The target is DCO72_05935, a UPF0102 protein from Oscillospiraceae, possibly represented here by a single domain. Its site is a largely hydrophobic helix face beside an exposed strand, and the binder is a 93-residue minibinder. All structures and binding effects described here come from prediction, not measurement.

Target sequence: MTKHEKGALGEIAVAYYLEALGYEILCRNFRIRGGEIDIIAIKGETLCFVEVKTRRLGTAVSGVEAVDRRKQFLIIRASYAYCEKYQIIEENWYFRYDIAEVTTWNDRIIDIDYLENAFDESGFHDDSQKFF

Starting binder: DAVEELVRMKIRIAAKVAKEQGKLVEVTFIDANGKEITLTFDPSEIDEADEAFEALKAAGFDLESLRETYEANDGSPEAIRAIFKNLLLEPAV

Folding the sequences together gives this model.
């Protein structure tokens, strides 16, 4: 199974996991220049922007550590582009940035570790020079 | 068998969610005769998806139809999503 095929299967599995928890999937693989979001989902008044990381058993750091601050910035930027494109009023929604870590063994998915609120917008506003 | 592993994966995910919620798993499908079949199992009593999968087969779950769909579409992501759509697995009350 190629890296691309493993990534696609991981995203399908995470989407199903979210649906089983009562989420609605709004979009998969949303892309802009310089950024992308693997899954966008809602539940209640929470709008979730999800990054999916697929790892072999025993080979990787945790999902939070695997998404560095540059990647976090690009995801956040893409989330605002999504809301602008679909005319989503940010005041009506709680934004959440999540990481789903998919563990594989013998090309099979054996676990999903889902990290709600893995990161947030703190420290990423236009006023980066105002960081403490 | 790729299709069997996909069905087992869906069962495993449903069991994980149901276990986290303290619920049973309810599996609903349409058999080859058009009859709706519903099975219920306790995810805490299942170490692997194999027992639930064998119960599906024994109850008349039509794997061959899913294999034909999967092969006709070369195992594409669209075919995988279609297979998952035809097998409804939800935490039961």
């Amino acid at each position: 199974m190629t890296k691309h095929e493993k990534g696609a299967l991981g995203e399908i599995a995470v989407a199903y996991y979210l649906e089983a928890l009562g989420y609605e999937i709004l979009c998969r693989n949303f892309r802009i220049r310089g950024g992308e979001i693997d899954i966008i989902a809602i539940k209640g008044e929470t709008l979730c922007f999800v990054e999916v990381k697929t790892r072999r058993l025993g080979t990787a750091v945790s999902g939070v550590e695997a998404v560095d601050r540059r990647k976090q910035f690009l995801i956040i930027r893409a989330s605002y582009a999504y809301c602008e494109k679909y005319q989503i009023i940010e005041e009506n929604w709680y934004f959440r940035y999540d990481i789903a870590e998919v563990t594989t063994w013998n090309d099979r998915i054996i676990d999903i570790d889902y990290l709600e609120n893995a990161f947030d917008e703190s420290g990423f506003h236009d006023d980066s020079q105002k960081f403490f | 068998d790729a299709v069997e592993e996909l069905v087992r994966m869906k069962i495993r995910i449903a069991a994980k969610v149901a276990k986290e919620q303290g619920k049973l798993v309810e599996v609903t499908f349409i058999d080859a005769n058009g009859k709706e079949i519903t099975l219920t199992f306790d995810p805490s009593e299942i170490d692997e998806a194999d027992e639930a999968f064998e119960a599906l087969k024994a109850a008349g779950f039509d794997l061959e139809s899913l294999r034909e769909t999967y092969e006709a579409n070369d195992g594409s992501p669209e075919a995988i999503r279609a297979i998952f759509k035809n097998l409804l697995l939800e935490p039961a009350v």

At the outset, the binder's first helix lies across target Leu9, Ala13, Tyr16, Tyr17, Ala20 and Leu21 and follows the strand from Arg108 to Ile112. Its fourth helix covers target Ile12. Each mutant alters the baseline, the best binder so far.

How do L6I and R81V affect the starting binder? They are predicted to roughly match it. Binder position 6 grazes target Leu9 either way. Val81 keeps the contact with target Ile12 but gives up Arg81's contact with target Arg28, so relief from neighboring positive charges may be offset by lost packing. The baseline stays.

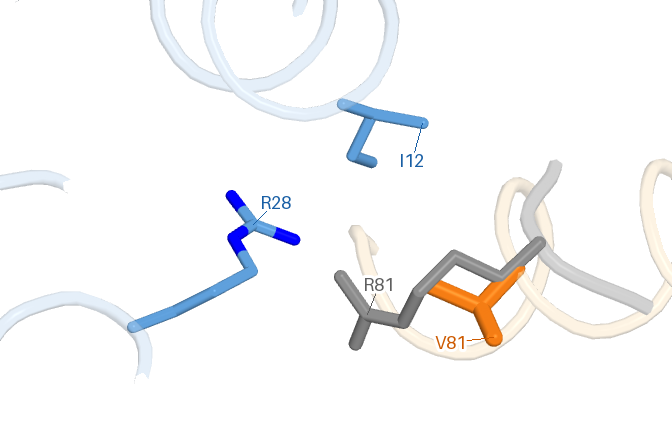
R81V near target Ile12 and Arg28, with the old side chain gray, the new one orange and target residues blue. Each close-up shows one of several predicted models, with close polar atoms joined by dashes; the text goes by what most predictions agree on, which may be fewer bonds.

How do I13A and K16Y look for binding? Very poor: predicted binding falls sharply, and no reliable complex emerges. In the baseline, binder Ile13 nestles among target Ala13, Tyr16, Tyr17 and Ile112, while Lys16 forms a salt bridge with target Asp111. Alanine could leave a cavity and tyrosine lacks the charge, so either might be responsible.

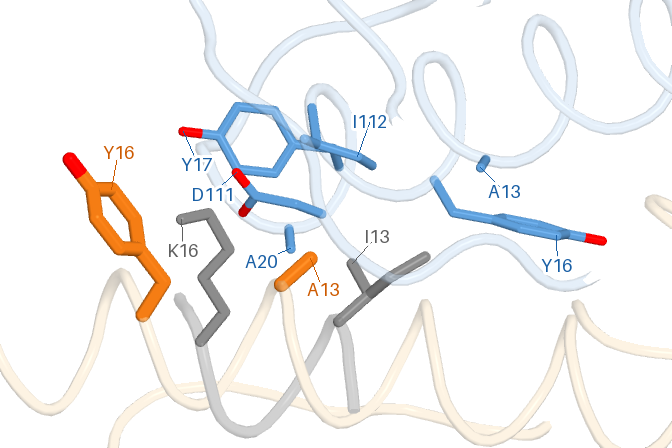
I13A and K16Y with target Ala13, Tyr16, Tyr17, Asp111 and Ile112.

What does V17Y do to predicted binding? Collapse. Binder Val17 sits against target Tyr17, Ala20 and Leu21. The mutant cannot be placed with confidence, suggesting that this patch has too little room for an aromatic ring.

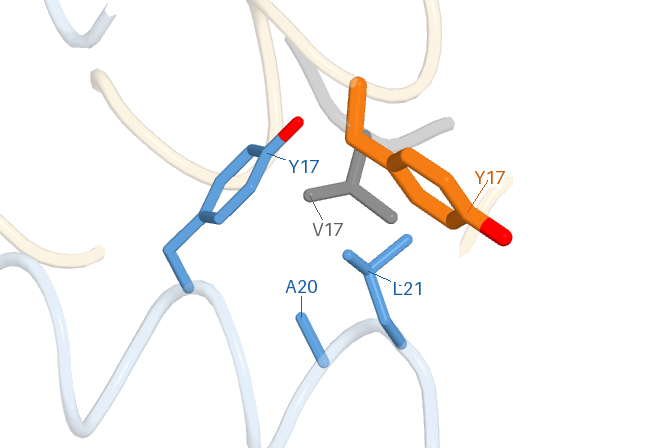
V17Y beside target Tyr17, Ala20 and Leu21.

How do K10R, E20D, I46G and L87I compare with the baseline? They are expected to underperform it, with the binding geometry left uncertain. Binder Lys10 rests on target Tyr16 and Glu20 skims target Tyr17, while loop residues Ile46 and Leu87 make no lasting contact. These contacts do not single out a cause.

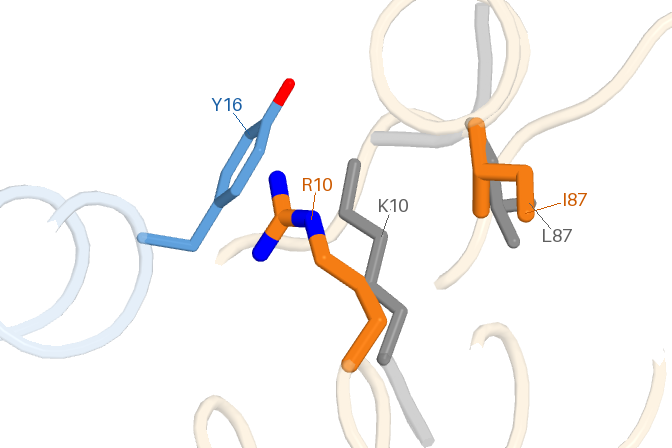
K10R and L87I, shown with target Tyr16.

What is the outlook for K10A, R12I, I13E and A14E? Bleak: modelled binding is far weaker, with no dependable arrangement. The mutations trim binder Lys10, remove Arg12's hydrogen bond to the target Ile109 backbone, and put acids at positions 13 and 14, near target Tyr16. Burying a charge in Ile13's hydrophobic seat is a plausible cost, though not an isolated one.

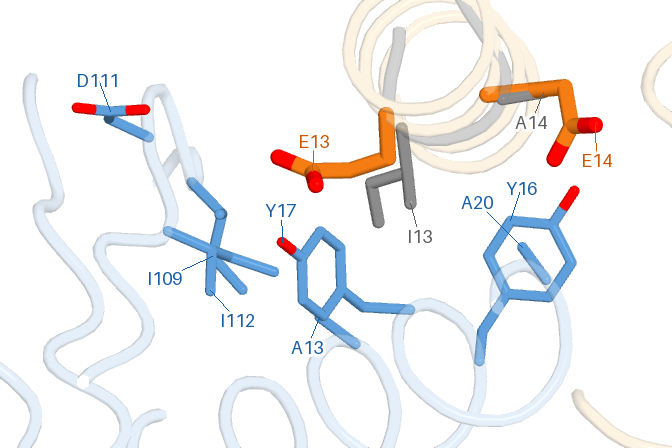
I13E and A14E laid onto the baseline's pose, near target Ala13, Tyr16, Tyr17 and Ile112.

What follows from V17G and I80E? A steep predicted decline, without a trustworthy complex. Glycine strips away binder Val17's hydrophobic side chain and tends to destabilize helices. Glutamate brings a charge to where binder Ile80 covers target Ile12. Both could contribute.

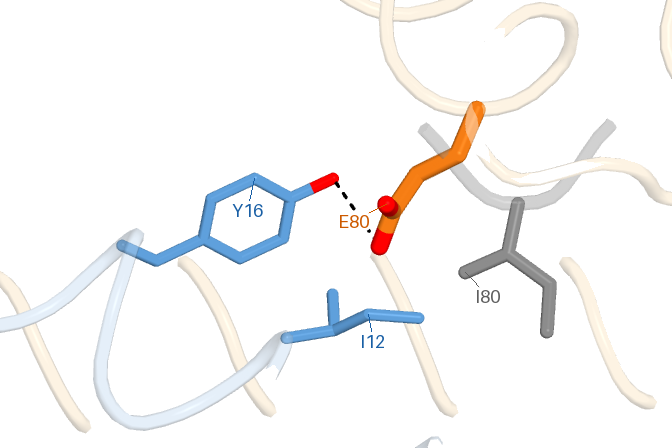
I80E near target Ile12 and Tyr16.

How does I13Q alone affect the binder? It is predicted to fall far below the baseline and has no settled placement. Glutamine is uncharged, but its amide needs hydrogen-bond partners. Together with the alanine and glutamate mutants, this suggests that the hollow by target Tyr16, Tyr17 and Ile112 needs a substantial nonpolar side chain.

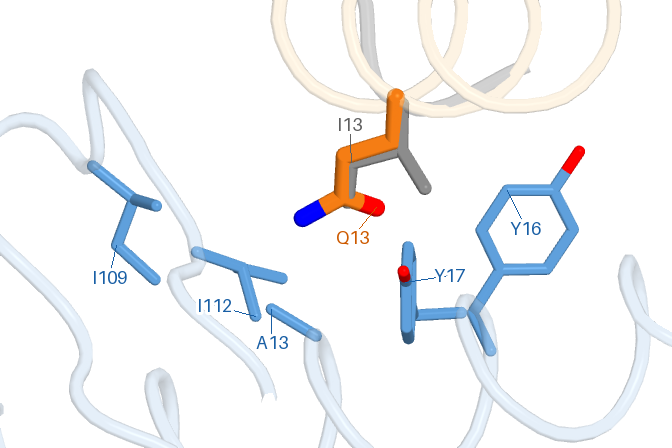
I13Q laid onto the baseline's pose, among target Ala13, Tyr16, Tyr17 and Ile112.

How does M9W look? Very unfavorable; computed binding drops heavily and the docking becomes uncertain. Binder Met9 fits between the target's helix and strand, touching Leu9, Ala13 and Ile109. A rigid tryptophan probably cannot occupy the space that flexible methionine does.

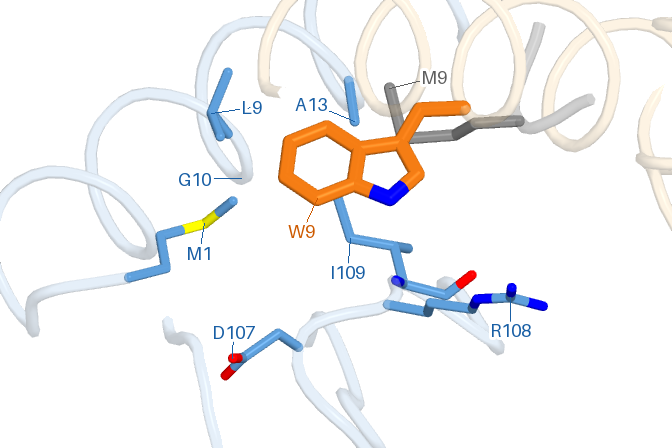
M9W among target Leu9, Ala13 and Ile109.

In brief, what is the consequence of R12F? A large predicted improvement. Binder Arg12's hydrogen bond to the target backbone gives way to a ring lying along target Ile109, Ile110 and Asp111. Binder Lys16 also gains packing with target Ile112, and Glu20 a hydrogen bond to target Tyr17. Covering this strand seems worth more than the lost bond, and R12F enters the baseline.

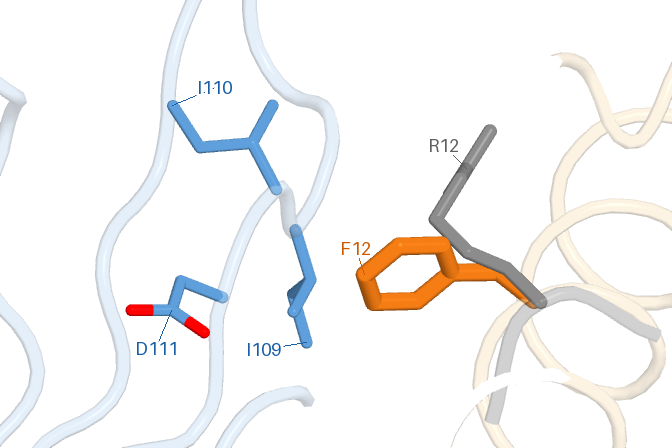
R12F against target Ile109, Ile110 and Asp111.

How do F12Y and E20Y measure up? They are expected to do far worse, and no convincing complex forms. Tyrosine adds a hydroxyl to the binder ring on the target strand, while E20Y replaces the glutamate bonded to target Tyr17. Their effects cannot be separated.

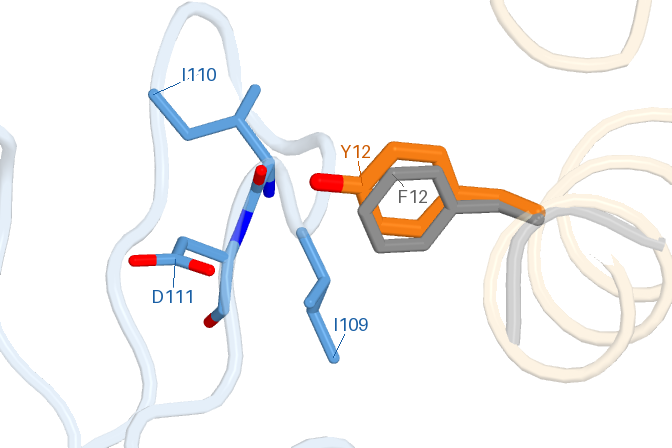
F12Y laid onto the baseline's pose, beside target Ile109, Ile110 and Asp111.

How do M9F, K10R, V17I and V27A look for binding? Very poor, with a large predicted loss and an unresolved pose. The first three enlarge binder residues that touch the target, whereas Val27 has no steady contact. Phe9 may crowd target Ala13 and Ile109, as suspected for tryptophan, but it is not tested alone.

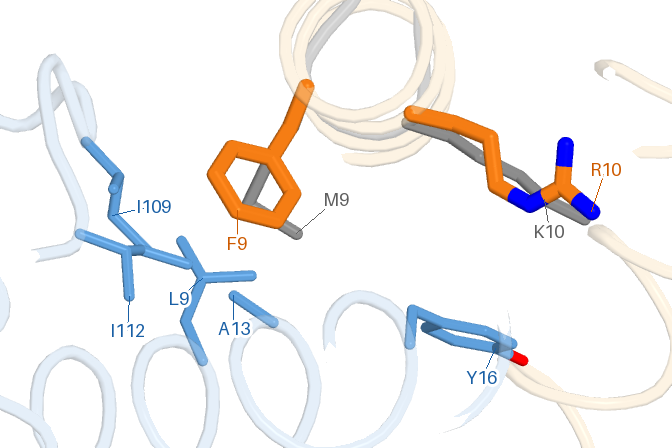
M9F and K10R near target Leu9, Ala13, Tyr16 and Ile109.

What comes of A2I and I80L? A large gain in predicted binding. Binder Ala2 had no steady contact, but Ile2 reaches target Met1, Glu5 and Leu9, while Leu80 only brushes target Ala8 and Ile12. Binder Glu5 trades its salt bridge with target Arg108 for a hydrogen bond to the target Ile109 backbone. Wider hydrophobic coverage may explain the gain, although neither mutation is isolated. Both are carried forward.

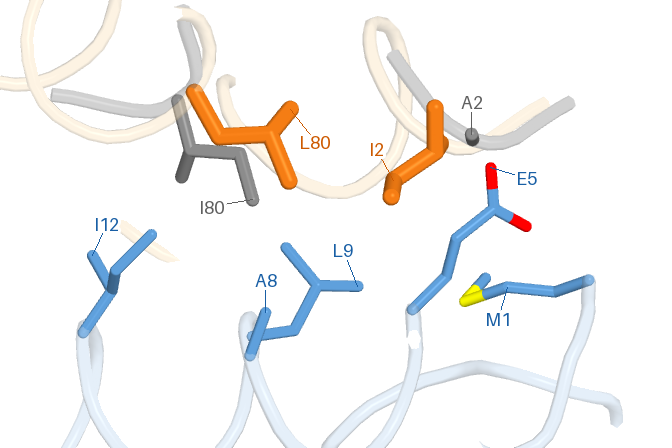
A2I and I80L, with the old binder laid onto the new pose, near target Met1, Glu5, Ala8, Leu9 and Ile12.

How do F84M and V93N affect the baseline? They are predicted to weaken binding. Binder Met84 touches target Ile12 and Tyr16 just as Phe84 does, and position 93 stays out of contact. Elsewhere, binder Glu5 and Arg8 lose hydrogen bonds to the target Ile109 backbone, but the mutated residues' own contacts do not explain the result.

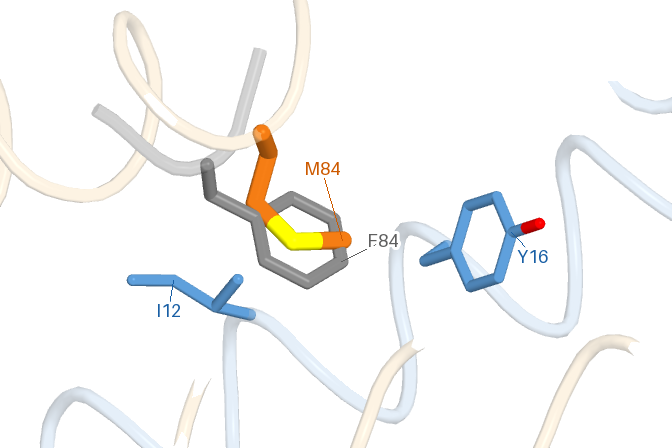
F84M beside target Ile12 and Tyr16.

What are the prospects for I2E and M9F? Dim: expected binding deteriorates greatly, leaving no credible placement. I2E replaces a hydrophobic binder contact with an acid near target Glu5, inviting repulsion. M9F again brings a ring to the space by target Ala13 and Ile109. Either could be costly.

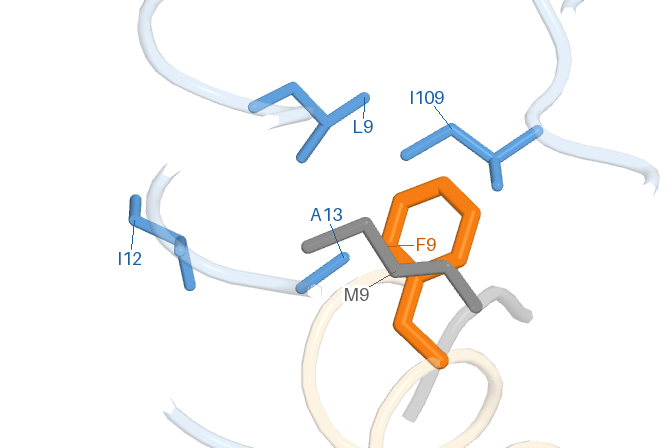
M9F among target Leu9, Ile12, Ala13 and Ile109.

In short, what do E5L, K10R, R81K and L89A bring? A severe predicted decline. Binder Leu5 still touches target Leu9 and Arg108 but loses Glu5's hydrogen bond to the target Ile109 backbone. Binder Arg10 stays on target Tyr16, while Lys81 and Ala89 make no steady contact. Binder Ile2 and Leu6 also leave target Leu9, suggesting a loosening across the interface.

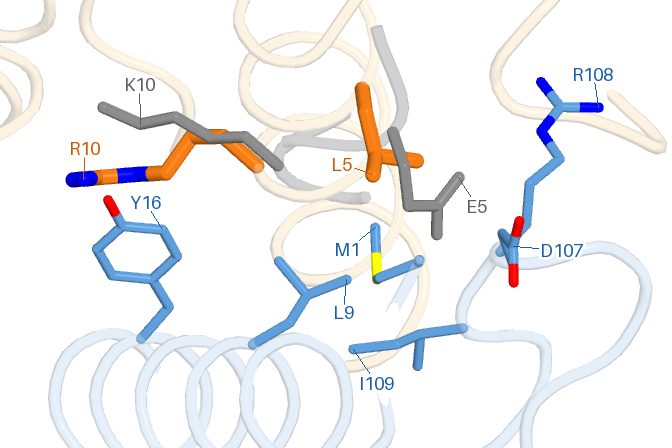
E5L and K10R near target Leu9, Tyr16, Arg108 and Ile109.

How do E4H and R8H compare with the baseline? They are modelled as far weaker. Binder position 4 only skims target Arg108 either way. His8 hydrogen-bonds to that arginine and removes a like-charge pairing, but loses Arg8's bond to the target Ile109 backbone. Binder Ile2 and Leu6 lose touch with target Leu9. Easing repulsion is apparently not enough.

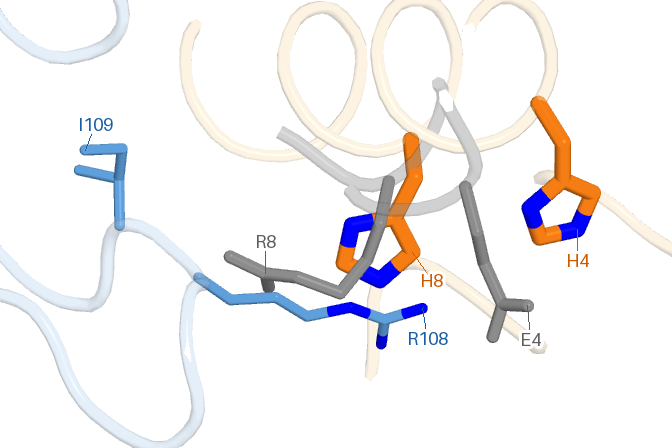
R8H and E4H beside target Arg108 and Ile109.

How do R8Y, F84M, L87I and P91I look? Promising: predicted binding improves. Binder Tyr8 also gives up the backbone bond, but lies against target Arg108 without repelling it, and binder Glu4 and Glu5 both form salt bridges to that arginine. Binder Met84 keeps its partners, Ile87 makes no steady contact, and Ile91 grazes target Ala20. The surroundings of Arg108 offer a likely explanation, though no single mutation can be credited. All four join the baseline.

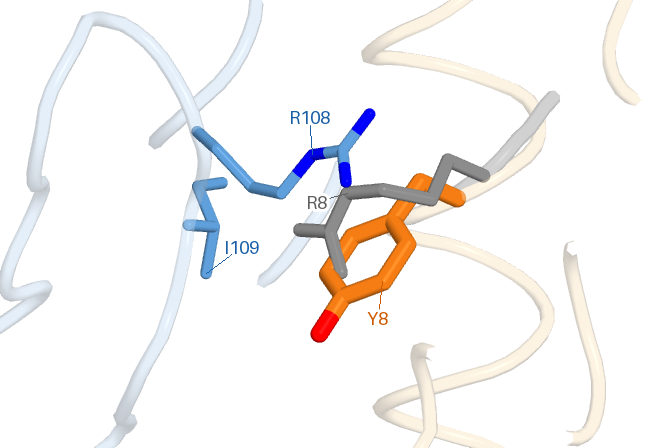
R8Y with target Arg108 and Ile109.

What effect does M9A have on predicted binding? Negligible. Binder Ala9 only lightly touches target Leu9, Ala13 and Ile109, but binder Leu6, Phe12 and Ile13 gain contacts that may compensate. This position seems to tolerate shrinking better than added bulk. The baseline keeps Met9.

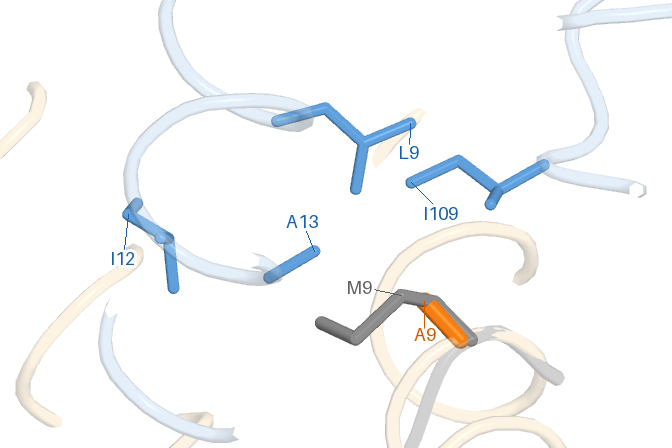
M9A among target Leu9, Ile12, Ala13 and Ile109.

The best design overall carries A2I, R8Y, R12F, I80L, F84M, L87I and P91I. It is predicted to bind far better than the starting binder, through a confidently modelled interface.

Final binder: DIVEELVYMKIFIAAKVAKEQGKLVEVTFIDANGKEITLTFDPSEIDEADEAFEALKAAGFDLESLRETYEANDGSPEALRAIMKNILLEIAV

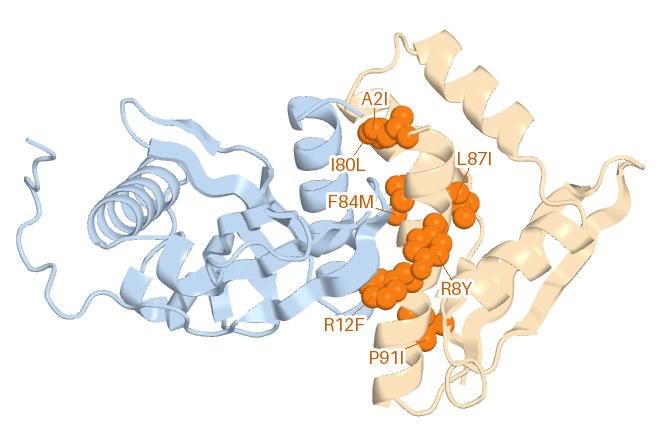
The final complex, with the target pale blue, the binder pale orange and side chains that differ from the start as orange spheres.

What does this target want from a binder? The predictions favor a closely fitted hydrophobic helix face: isoleucine at binder position 13 against target Tyr16, Tyr17 and Ile112, compact valine at 17 by target Ala20 and Leu21, and methionine or alanine at 9. Phenylalanine at 12, covering the target strand, is the clearest single gain.

With less certainty, since these mutations come in groups, they favor isoleucine at binder position 2 near target Met1, nonpolar residues at 80 and 84 over target Ile12, and tyrosine at 8 with glutamates at 4 and 5 around target Arg108. They argue against aromatic rings at binder positions 9 and 17, polar residues at 13 and, more tentatively, acids at 2 and 80.